# Designing a minibinder for a Psychrobacter TusA family sulfurtransferase

Target sequence: MNADNCSNSISSQPYLVCLAPTLVASDKDMIVTNLRLLPAGYISDIQSDTASLSTERAHNNGVTIKALVDGRGLACPMPLLKTKVALRNLAIGDSLYVIATDPNSRADITAFCQHTQQASNALGLQLILNKSTTDQTMPASIETKTSASFDTIFHFIITKTDSN

Starting binder: NDEEQRRLFRRFLREVDVPELESWNAEDMIELSREMYERYRRKGDREAAIYALFLLQFFERKARQ

Co-folded model of the target and the binder:
Amino acid sequence: MNADNCSNSISSQPYLVCLAPTLVASDKDMIVTNLRLLPAGYISDIQSDTASLSTERAHNNGVTIKALVDGRGLACPMPLLKTKVALRNLAIGDSLYVIATDPNSRADITAFCQHTQQASNALGLQLILNKSTTDQTMPASIETKTSASFDTIFHFIITKTDSN
Amino acid sequence: NDEEQRRLFRRFLREVDVPELESWNAEDMIELSREMYERYRRKGDREAAIYALFLLQFFERKARQ
């Protein structure tokens, strides 16, 4: 039973997203805008002033986004390359938010995270969000000459961990 | 063959942000680009492998300066 398979519904525990204070304002705006595209149940709240109130909640189910990779409109391998560069600069416990629009890049980023989690050494990674969102302006899709032209965005949150 | 590579190279030049690439450490990017080339070659993704070679060549040239 897919719906009641709680261990498999790892996507179901909503995350409290905390935006690191070191993010520039335009990046914070872009992160908020794109995370708001996700269906209800993935993100419980987005906090950009986490220094004050939400420390304990961020500790429990929180995700601190420290950097953004905006790969929208870029072909492979550029979104993966930018992701690898950004991850090298993250501290353990911090997270990277990646957005992309190229289906090949979605596959490559997913495989990279999975493979790196299994490899020893340099990088413990957890892919805690891997979701697509599509503008559901329904009737235009029905006459799809190239349905890939939908405003589909691939969303990733990748957390750097101390174990692999 | 050569025509495909020239077409991919022109597309590469249109898509990359050269100031961003120039801001990255050349030696680090050589390592990453080589890893990406090998990964895409093993997957049989010829276009992505060629793009990774373009990146590798760019950073190798940069490192020699």

All structures here are computed, and the effects on binding are estimates that no experiment has tested.

## Step 1: binder position 29

Problem: Is p.Met29Gln, in helix 3, predicted to make the starting design a weaker binder of the target?

Solution: Yes, weaker. Binder Met29 rests against target Leu81 and Val85, whereas the glutamine variant cannot be placed reliably. A polar amide probably suits this greasy patch poorly. The starting design remains the incumbent, the best so far and the basis for the next mutation.

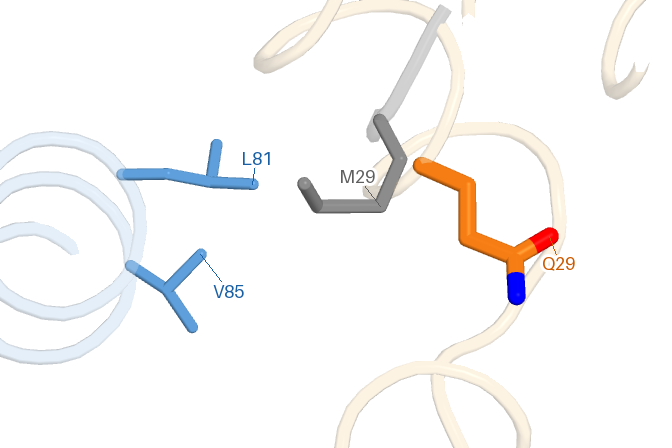
p.Met29Gln overlaid on the earlier pose near target Leu81 and Val85, with the old side chain gray, the new one orange and target residues blue. In every panel, a dashed line is a polar contact in that particular model; the text follows the consensus of the predictions, so the two can differ.

## Step 2: binder position 31

Problem: Does the p.Glu31Lys variant, altered in helix 3, lose predicted affinity for the target?

Solution: Yes, affinity is predicted to fall. Binder Glu31 only grazes target Arg88, yet with lysine the model finds no convincing arrangement. Bringing a positive charge near that arginine may cause repulsion. The incumbent stays.

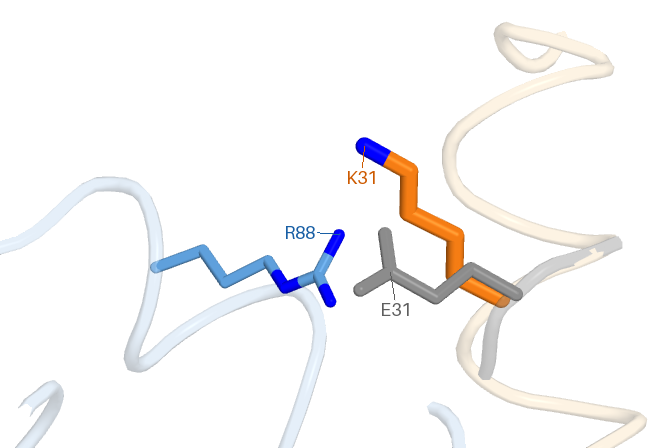
p.Glu31Lys overlaid on the earlier pose, with target Arg88.

## Step 3: binder position 57

Problem: True or false: the p.Gln57Glu variant, altered in helix 4, and the incumbent are expected to bind about equally?

Solution: True, about equally. Neither side chain makes lasting contact with the target, which likely explains why the added charge matters little. The mutation is not kept.

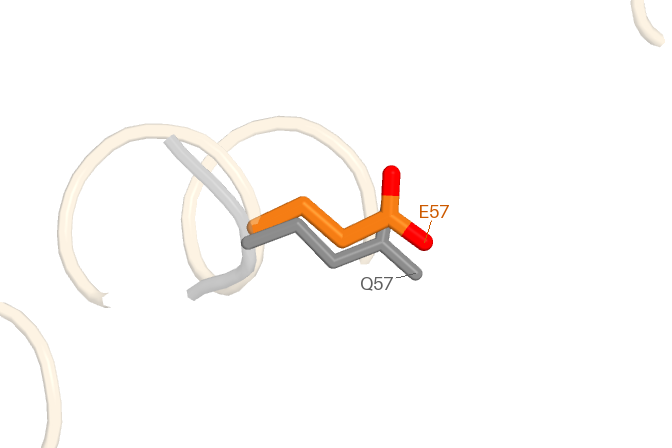
p.Gln57Glu, with no target residue near enough to draw.

## Step 4: binder positions 43 and 45

Problem: Could p.Lys43Arg/p.Asp45Asn, in helix 3 and the following loop, tighten the binder's modeled hold on the target?

Solution: Yes, the predicted hold is tighter. Binder Arg43 preserves the lysine's salt bridge to target Asp108, and Asn45 brushes target Cys76 as the aspartate did. These unchanged contacts do not explain the gain. Shedding a negative charge near an acidic part of the target may help, but neither mutation can be credited alone. Both enter the incumbent.

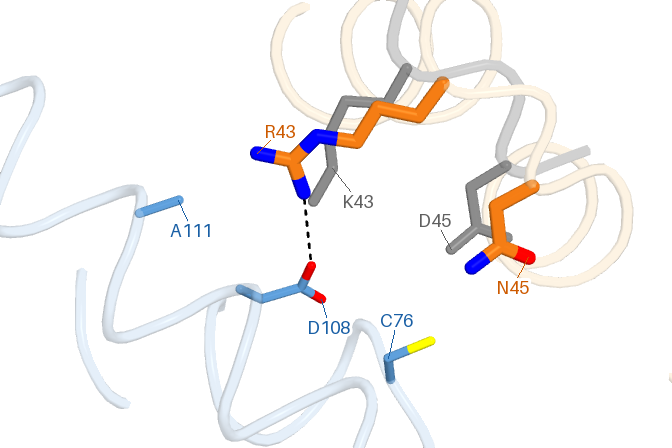
p.Lys43Arg/p.Asp45Asn with target Cys76, Asp108 and Ala111.

## Step 5: binder position 51

Problem: Is p.Tyr51Trp, in helix 4, expected to make this a weaker binder?

Solution: No, predicted binding is about the same. Tryptophan lies against target Pro77 and Met78 just as tyrosine does, although binder Glu15 loses touch with target Leu74. Either aromatic ring seems able to cover this surface. The incumbent keeps Tyr51.

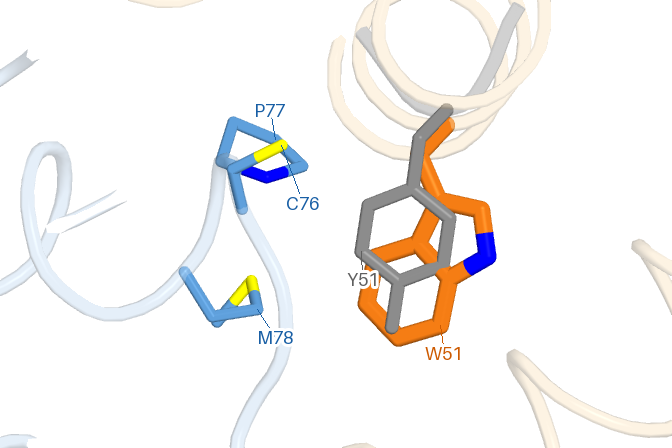
p.Tyr51Trp with target Cys76, Pro77 and Met78.

## Step 6: binder position 20

Problem: Does the p.Glu20Lys variant, altered in helix 2, lose affinity in the model?

Solution: Yes, the predicted loss is large. Binder Glu20 forms a salt bridge with target Lys82, and the variant has no dependable placement. The reversal removes an attraction and presumably sets like charges against each other. Glu20 stays.

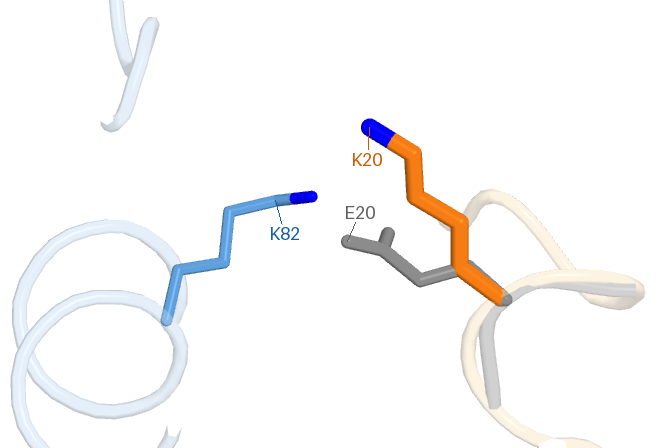
p.Glu20Lys overlaid on the earlier pose, with target Lys82.

## Step 7: binder position 24

Problem: True or false: the loop variant p.Trp24Ile and the incumbent should bind about equally in the model?

Solution: False; the variant is predicted to bind worse. Binder Trp24 spreads across target Leu81, Lys82 and Val85, while isoleucine leaves the docking uncertain. It is hydrophobic too, but probably lacks the reach and flat face of the indole ring. Trp24 stays.

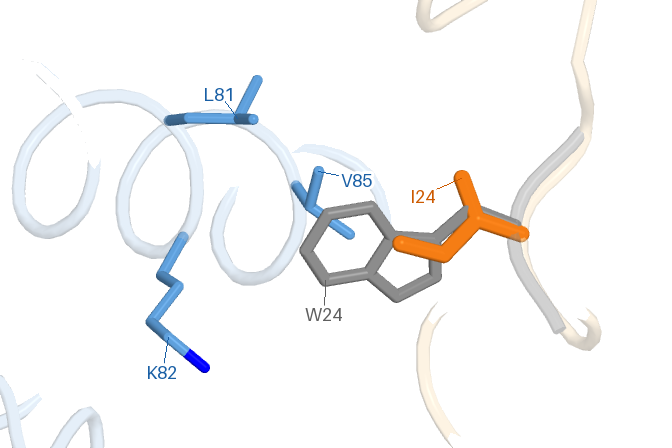
p.Trp24Ile overlaid on the earlier pose, with target Leu81, Lys82 and Val85.

## Step 8: binder position 15

Problem: Could p.Glu15Gln, in helix 1, give the binder a tighter predicted hold?

Solution: Yes, a tighter hold is predicted. Binder Gln15 retains the contact with target Leu74 and adds a hydrogen bond to the backbone of target Ala75. Unlike a charged glutamate, an amide can donate to a backbone carbonyl, a plausible source of the gain. Gln15 joins the incumbent.

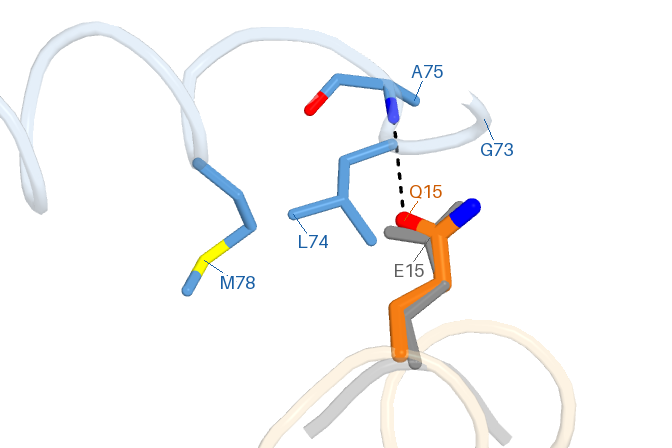
p.Glu15Gln with target Gly73, Leu74, Ala75 and Met78.

## Step 9: binder position 20

Problem: Does p.Glu20His weaken the binder's computed binding?

Solution: Yes, it is predicted to be much weaker. The salt bridge to target Lys82 gives way to a complex that cannot be modeled with confidence. Histidine is mostly neutral, so this result and the lysine variant together suggest that the negative charge itself matters. Glu20 stays.

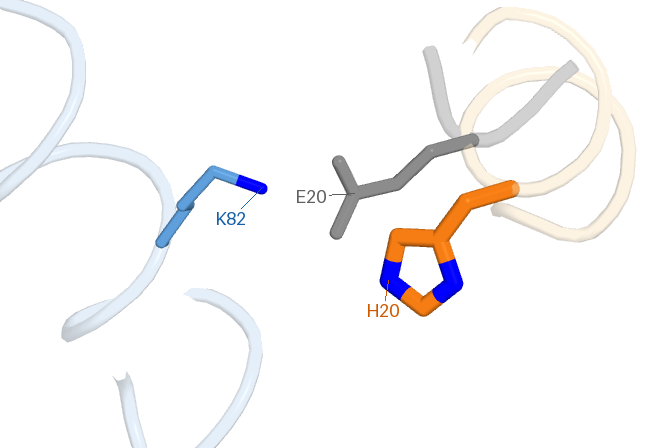
p.Glu20His with target Lys82.

## Step 10: binder position 59

Problem: Is the p.Phe59Leu variant, altered in helix 4, expected to lose affinity?

Solution: Yes, predicted affinity drops. Neither side chain consistently touches the target. Elsewhere, binder Val16 loses contact with target Met78, while Gln15 gains a hydrogen bond to the backbone of target Gly73. The effect looks indirect, perhaps because the phenyl ring supports the binder's own fold. Phe59 stays.

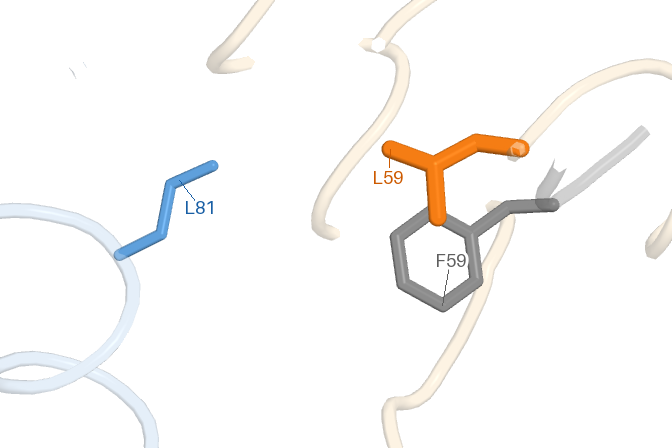
p.Phe59Leu with target Leu81.

## Step 11: binder positions 15 and 24

Problem: True or false: p.Gln15Glu/p.Trp24Met leaves predicted binding about equal to the incumbent's?

Solution: False; predicted binding is far worse. Binder Glu15 still meets target Leu74 but gives up the backbone hydrogen bond to Ala75. Binder Met24 fails to maintain the tryptophan's contacts with target Leu81 and Val85. Reversing step 8 probably costs something, and losing the ring likely adds to it. Neither mutation is kept.

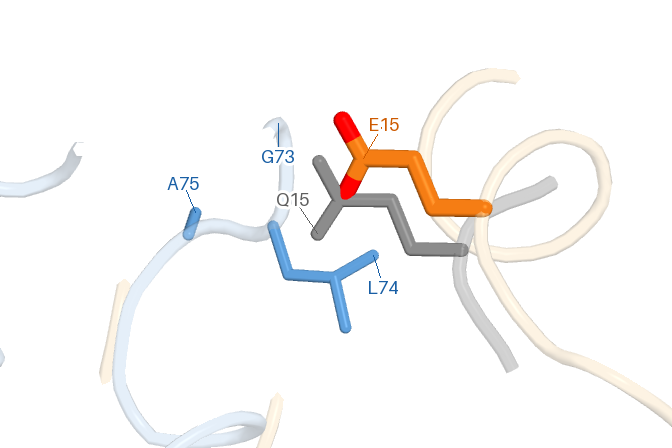
p.Gln15Glu with target Gly73, Leu74 and Ala75.

## Step 12: binder positions 36 and 40

Problem: Could p.Met36Ile/p.Tyr40Arg, both in helix 3, tighten the computed hold?

Solution: No, the predicted hold is looser. Binder Ile36 keeps methionine's contacts with target Pro77 and Leu80. Binder Arg40 still touches target Cys76, trades tyrosine's hydrogen bond to Asp108 for a salt bridge, and hydrogen-bonds to the Asn104 backbone, but leaves Pro77.

Binder Leu32 gains target Leu80, while binder Gln15 and Met29 lose their packing against target Leu74 and Val85, respectively. The new polar links may not repay the lost packing, though the mutations' effects cannot be separated. The incumbent stays.

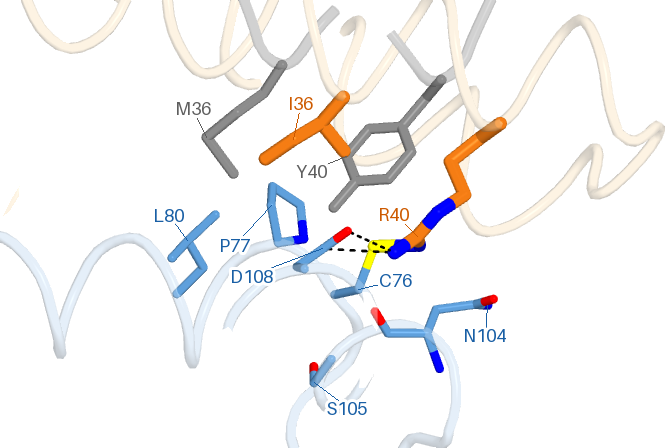
p.Met36Ile/p.Tyr40Arg with target Cys76, Pro77, Leu80, Asn104 and Asp108.

## Step 13: binder position 55

Problem: Is p.Leu55Lys, in helix 4, predicted to make this a weaker binder?

Solution: Yes, far weaker. Binder Leu55 nestles against target Met78 and Leu81, and lysine yields no trustworthy pose. Burying a charge among these nonpolar side chains is probably costly. Leu55 stays.

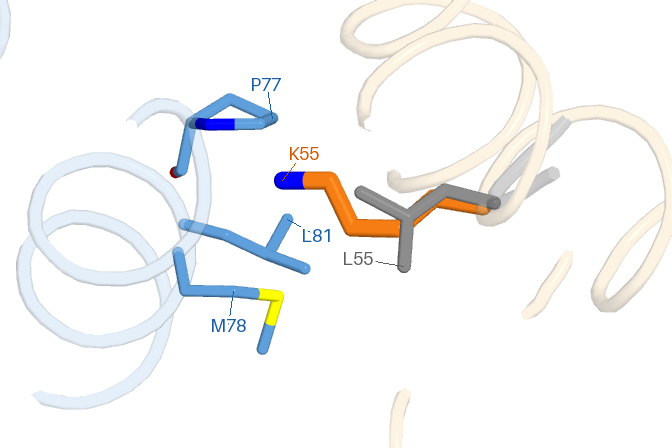
p.Leu55Lys overlaid on the earlier pose, with target Pro77, Met78 and Leu81.

## Step 14: binder position 59

Problem: Does the p.Phe59Glu variant lose modeled affinity?

Solution: Yes, affinity is expected to fall. Glutamate, like phenylalanine, has no persistent partner on the target, and the loss comes despite a new salt bridge between binder Glu31 and target Arg88. The contacts do not explain it, but a structural role for the ring would fit both this and the leucine variant. Phe59 stays.

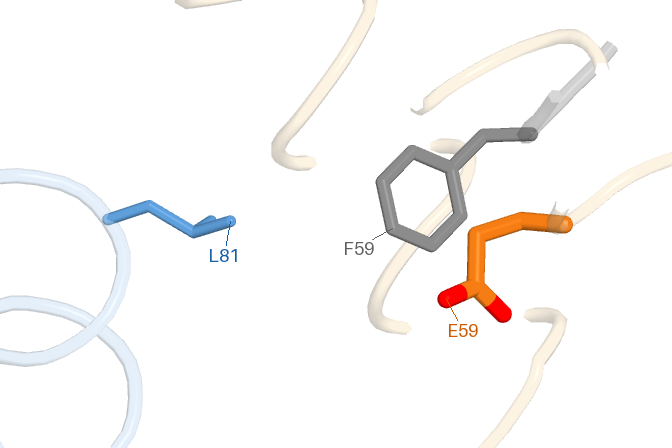
p.Phe59Glu with target Leu81.

## Step 15: binder position 48

Problem: True or false: the p.Ala48Arg variant, altered in helix 4, and the incumbent are predicted to bind about equally?

Solution: False; the variant is predicted to bind far better. Binder Arg48 keeps alanine's contact with target Cys76 and reaches Asp102 to form a salt bridge. Binder Phe12, Leu21 and Trp24 also close around target Met78, although Gln15 no longer leans on target Leu74. The charge pair and the added packing probably both contribute. Arg48 joins the incumbent.

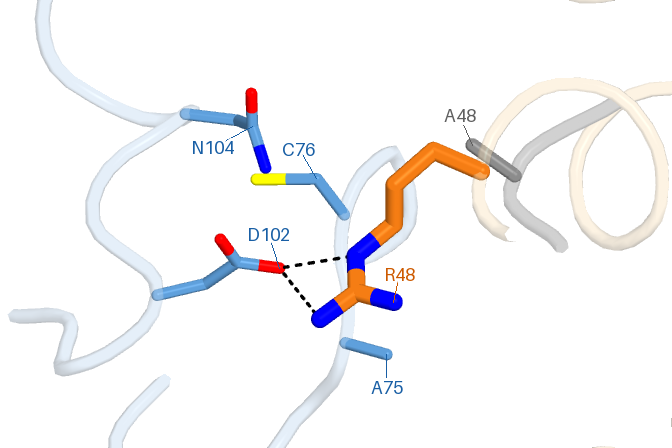
p.Ala48Arg with target Ala75, Cys76, Asp102 and Asn104.

## Step 16: binder positions 24 and 45

Problem: Could the loop mutations p.Trp24Leu/p.Asn45Tyr give a tighter hold in the model?

Solution: No, the predicted hold is much looser. In the incumbent, Trp24 covers target Met78, Leu81, Lys82 and Val85, and Asn45 now hydrogen-bonds to target Asn104. The variant cannot be docked with any certainty. Another smaller residue at 24 fits the earlier losses, but the bulky tyrosine may share responsibility. Neither is kept.

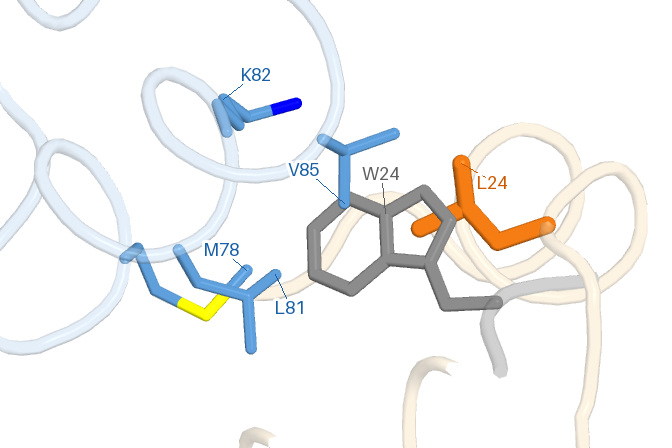
p.Trp24Leu with target Met78, Leu81, Lys82 and Val85.

## Step 17: binder positions 15 and 51

Problem: Is p.Gln15Trp/p.Tyr51Ile expected to weaken the binder?

Solution: Yes, predicted binding is much weaker. Binder Trp15 lies against target Leu74 and Ala75, its backbone partner for hydrogen bonding shifting from Ala75 to Gly73. Binder Tyr51 rests on target Ala75, whereas Ile51 merely skims Ala75, Cys76 and Pro77.

Binder Tyr40 gains target Cys76, but Phe12, Leu21 and Trp24 all release target Met78. Losing that cluster may explain the drop, and either mutation could be the cause. The incumbent stays.

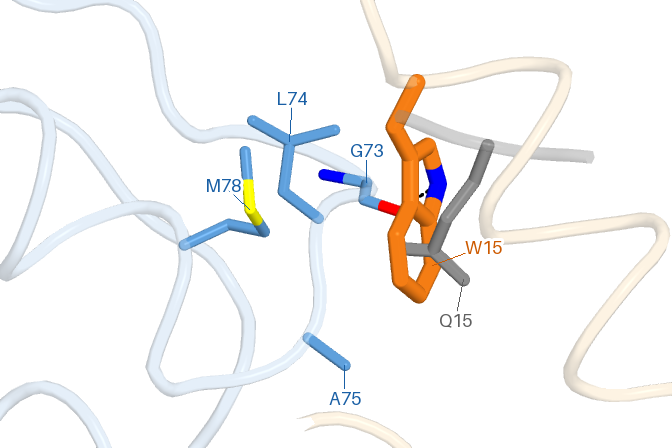
p.Gln15Trp with target Gly73, Leu74, Ala75 and Met78.

## Step 18: binder positions 39 and 45

Problem: Does p.Arg39Glu/p.Asn45Asp, in helix 3 and the following loop, lose predicted affinity?

Solution: Yes, the computed loss is large. Binder Arg39's light touch on target Ala111 disappears, as does Asn45's hydrogen bond to target Asn104. Binder Met36 also leaves target Asp108, and Ala52 leaves target Pro77. Both mutations make the binder more negative near target Asp102 and Asp108, so repulsion is plausible, though their shares are unknown. Neither is kept.

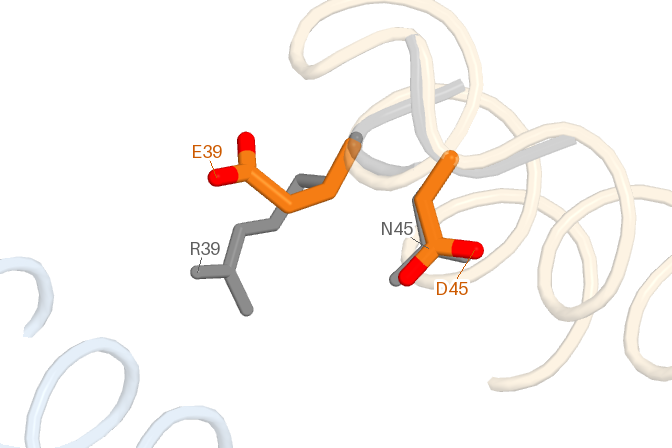
p.Arg39Glu/p.Asn45Asp with the old binder overlaid on the new pose and no target residue near enough to draw.

## What the predictions favor

The best design is the one from step 15, carrying p.Glu15Gln/p.Lys43Arg/p.Asp45Asn/p.Ala48Arg. It is predicted to bind far better than the start, and its interface is modeled with confidence.

Final binder: NDEEQRRLFRRFLRQVDVPELESWNAEDMIELSREMYERYRRRGNRERAIYALFLLQFFERKARQ

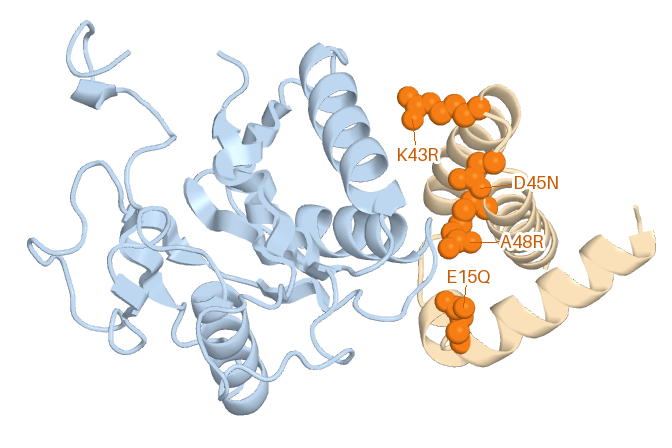
The final complex, with the target pale blue, the binder pale orange and side chains that differ from the start as orange spheres.

The predictions favor a nonpolar center over target Pro77, Met78, Leu80, Leu81 and Val85. Binder Trp24, Met29 and Leu55 are the tested supports, joined by Phe12, Val16, Leu21, Leu32, Met36, Tyr40 and Ala52. An aromatic ring suits binder position 51, and Phe59 seems to help indirectly.

Around that center, they favor matched polar partners: binder Glu20 for target Lys82, Arg48 for target Asp102, Tyr40 for target Asp108, and neutral amides at 15 and 45 for the target's Ala75 backbone and Asn104. Binder Asp28 also pairs with target Arg88, though it is never varied.

The models argue against smaller side chains at binder position 24, polar or charged ones at 29 and 55, losing the acid at 20, a positive charge at 31, and replacing Phe59. Less certainly, because the mutations come paired, they discourage acids at 39 and 45 together.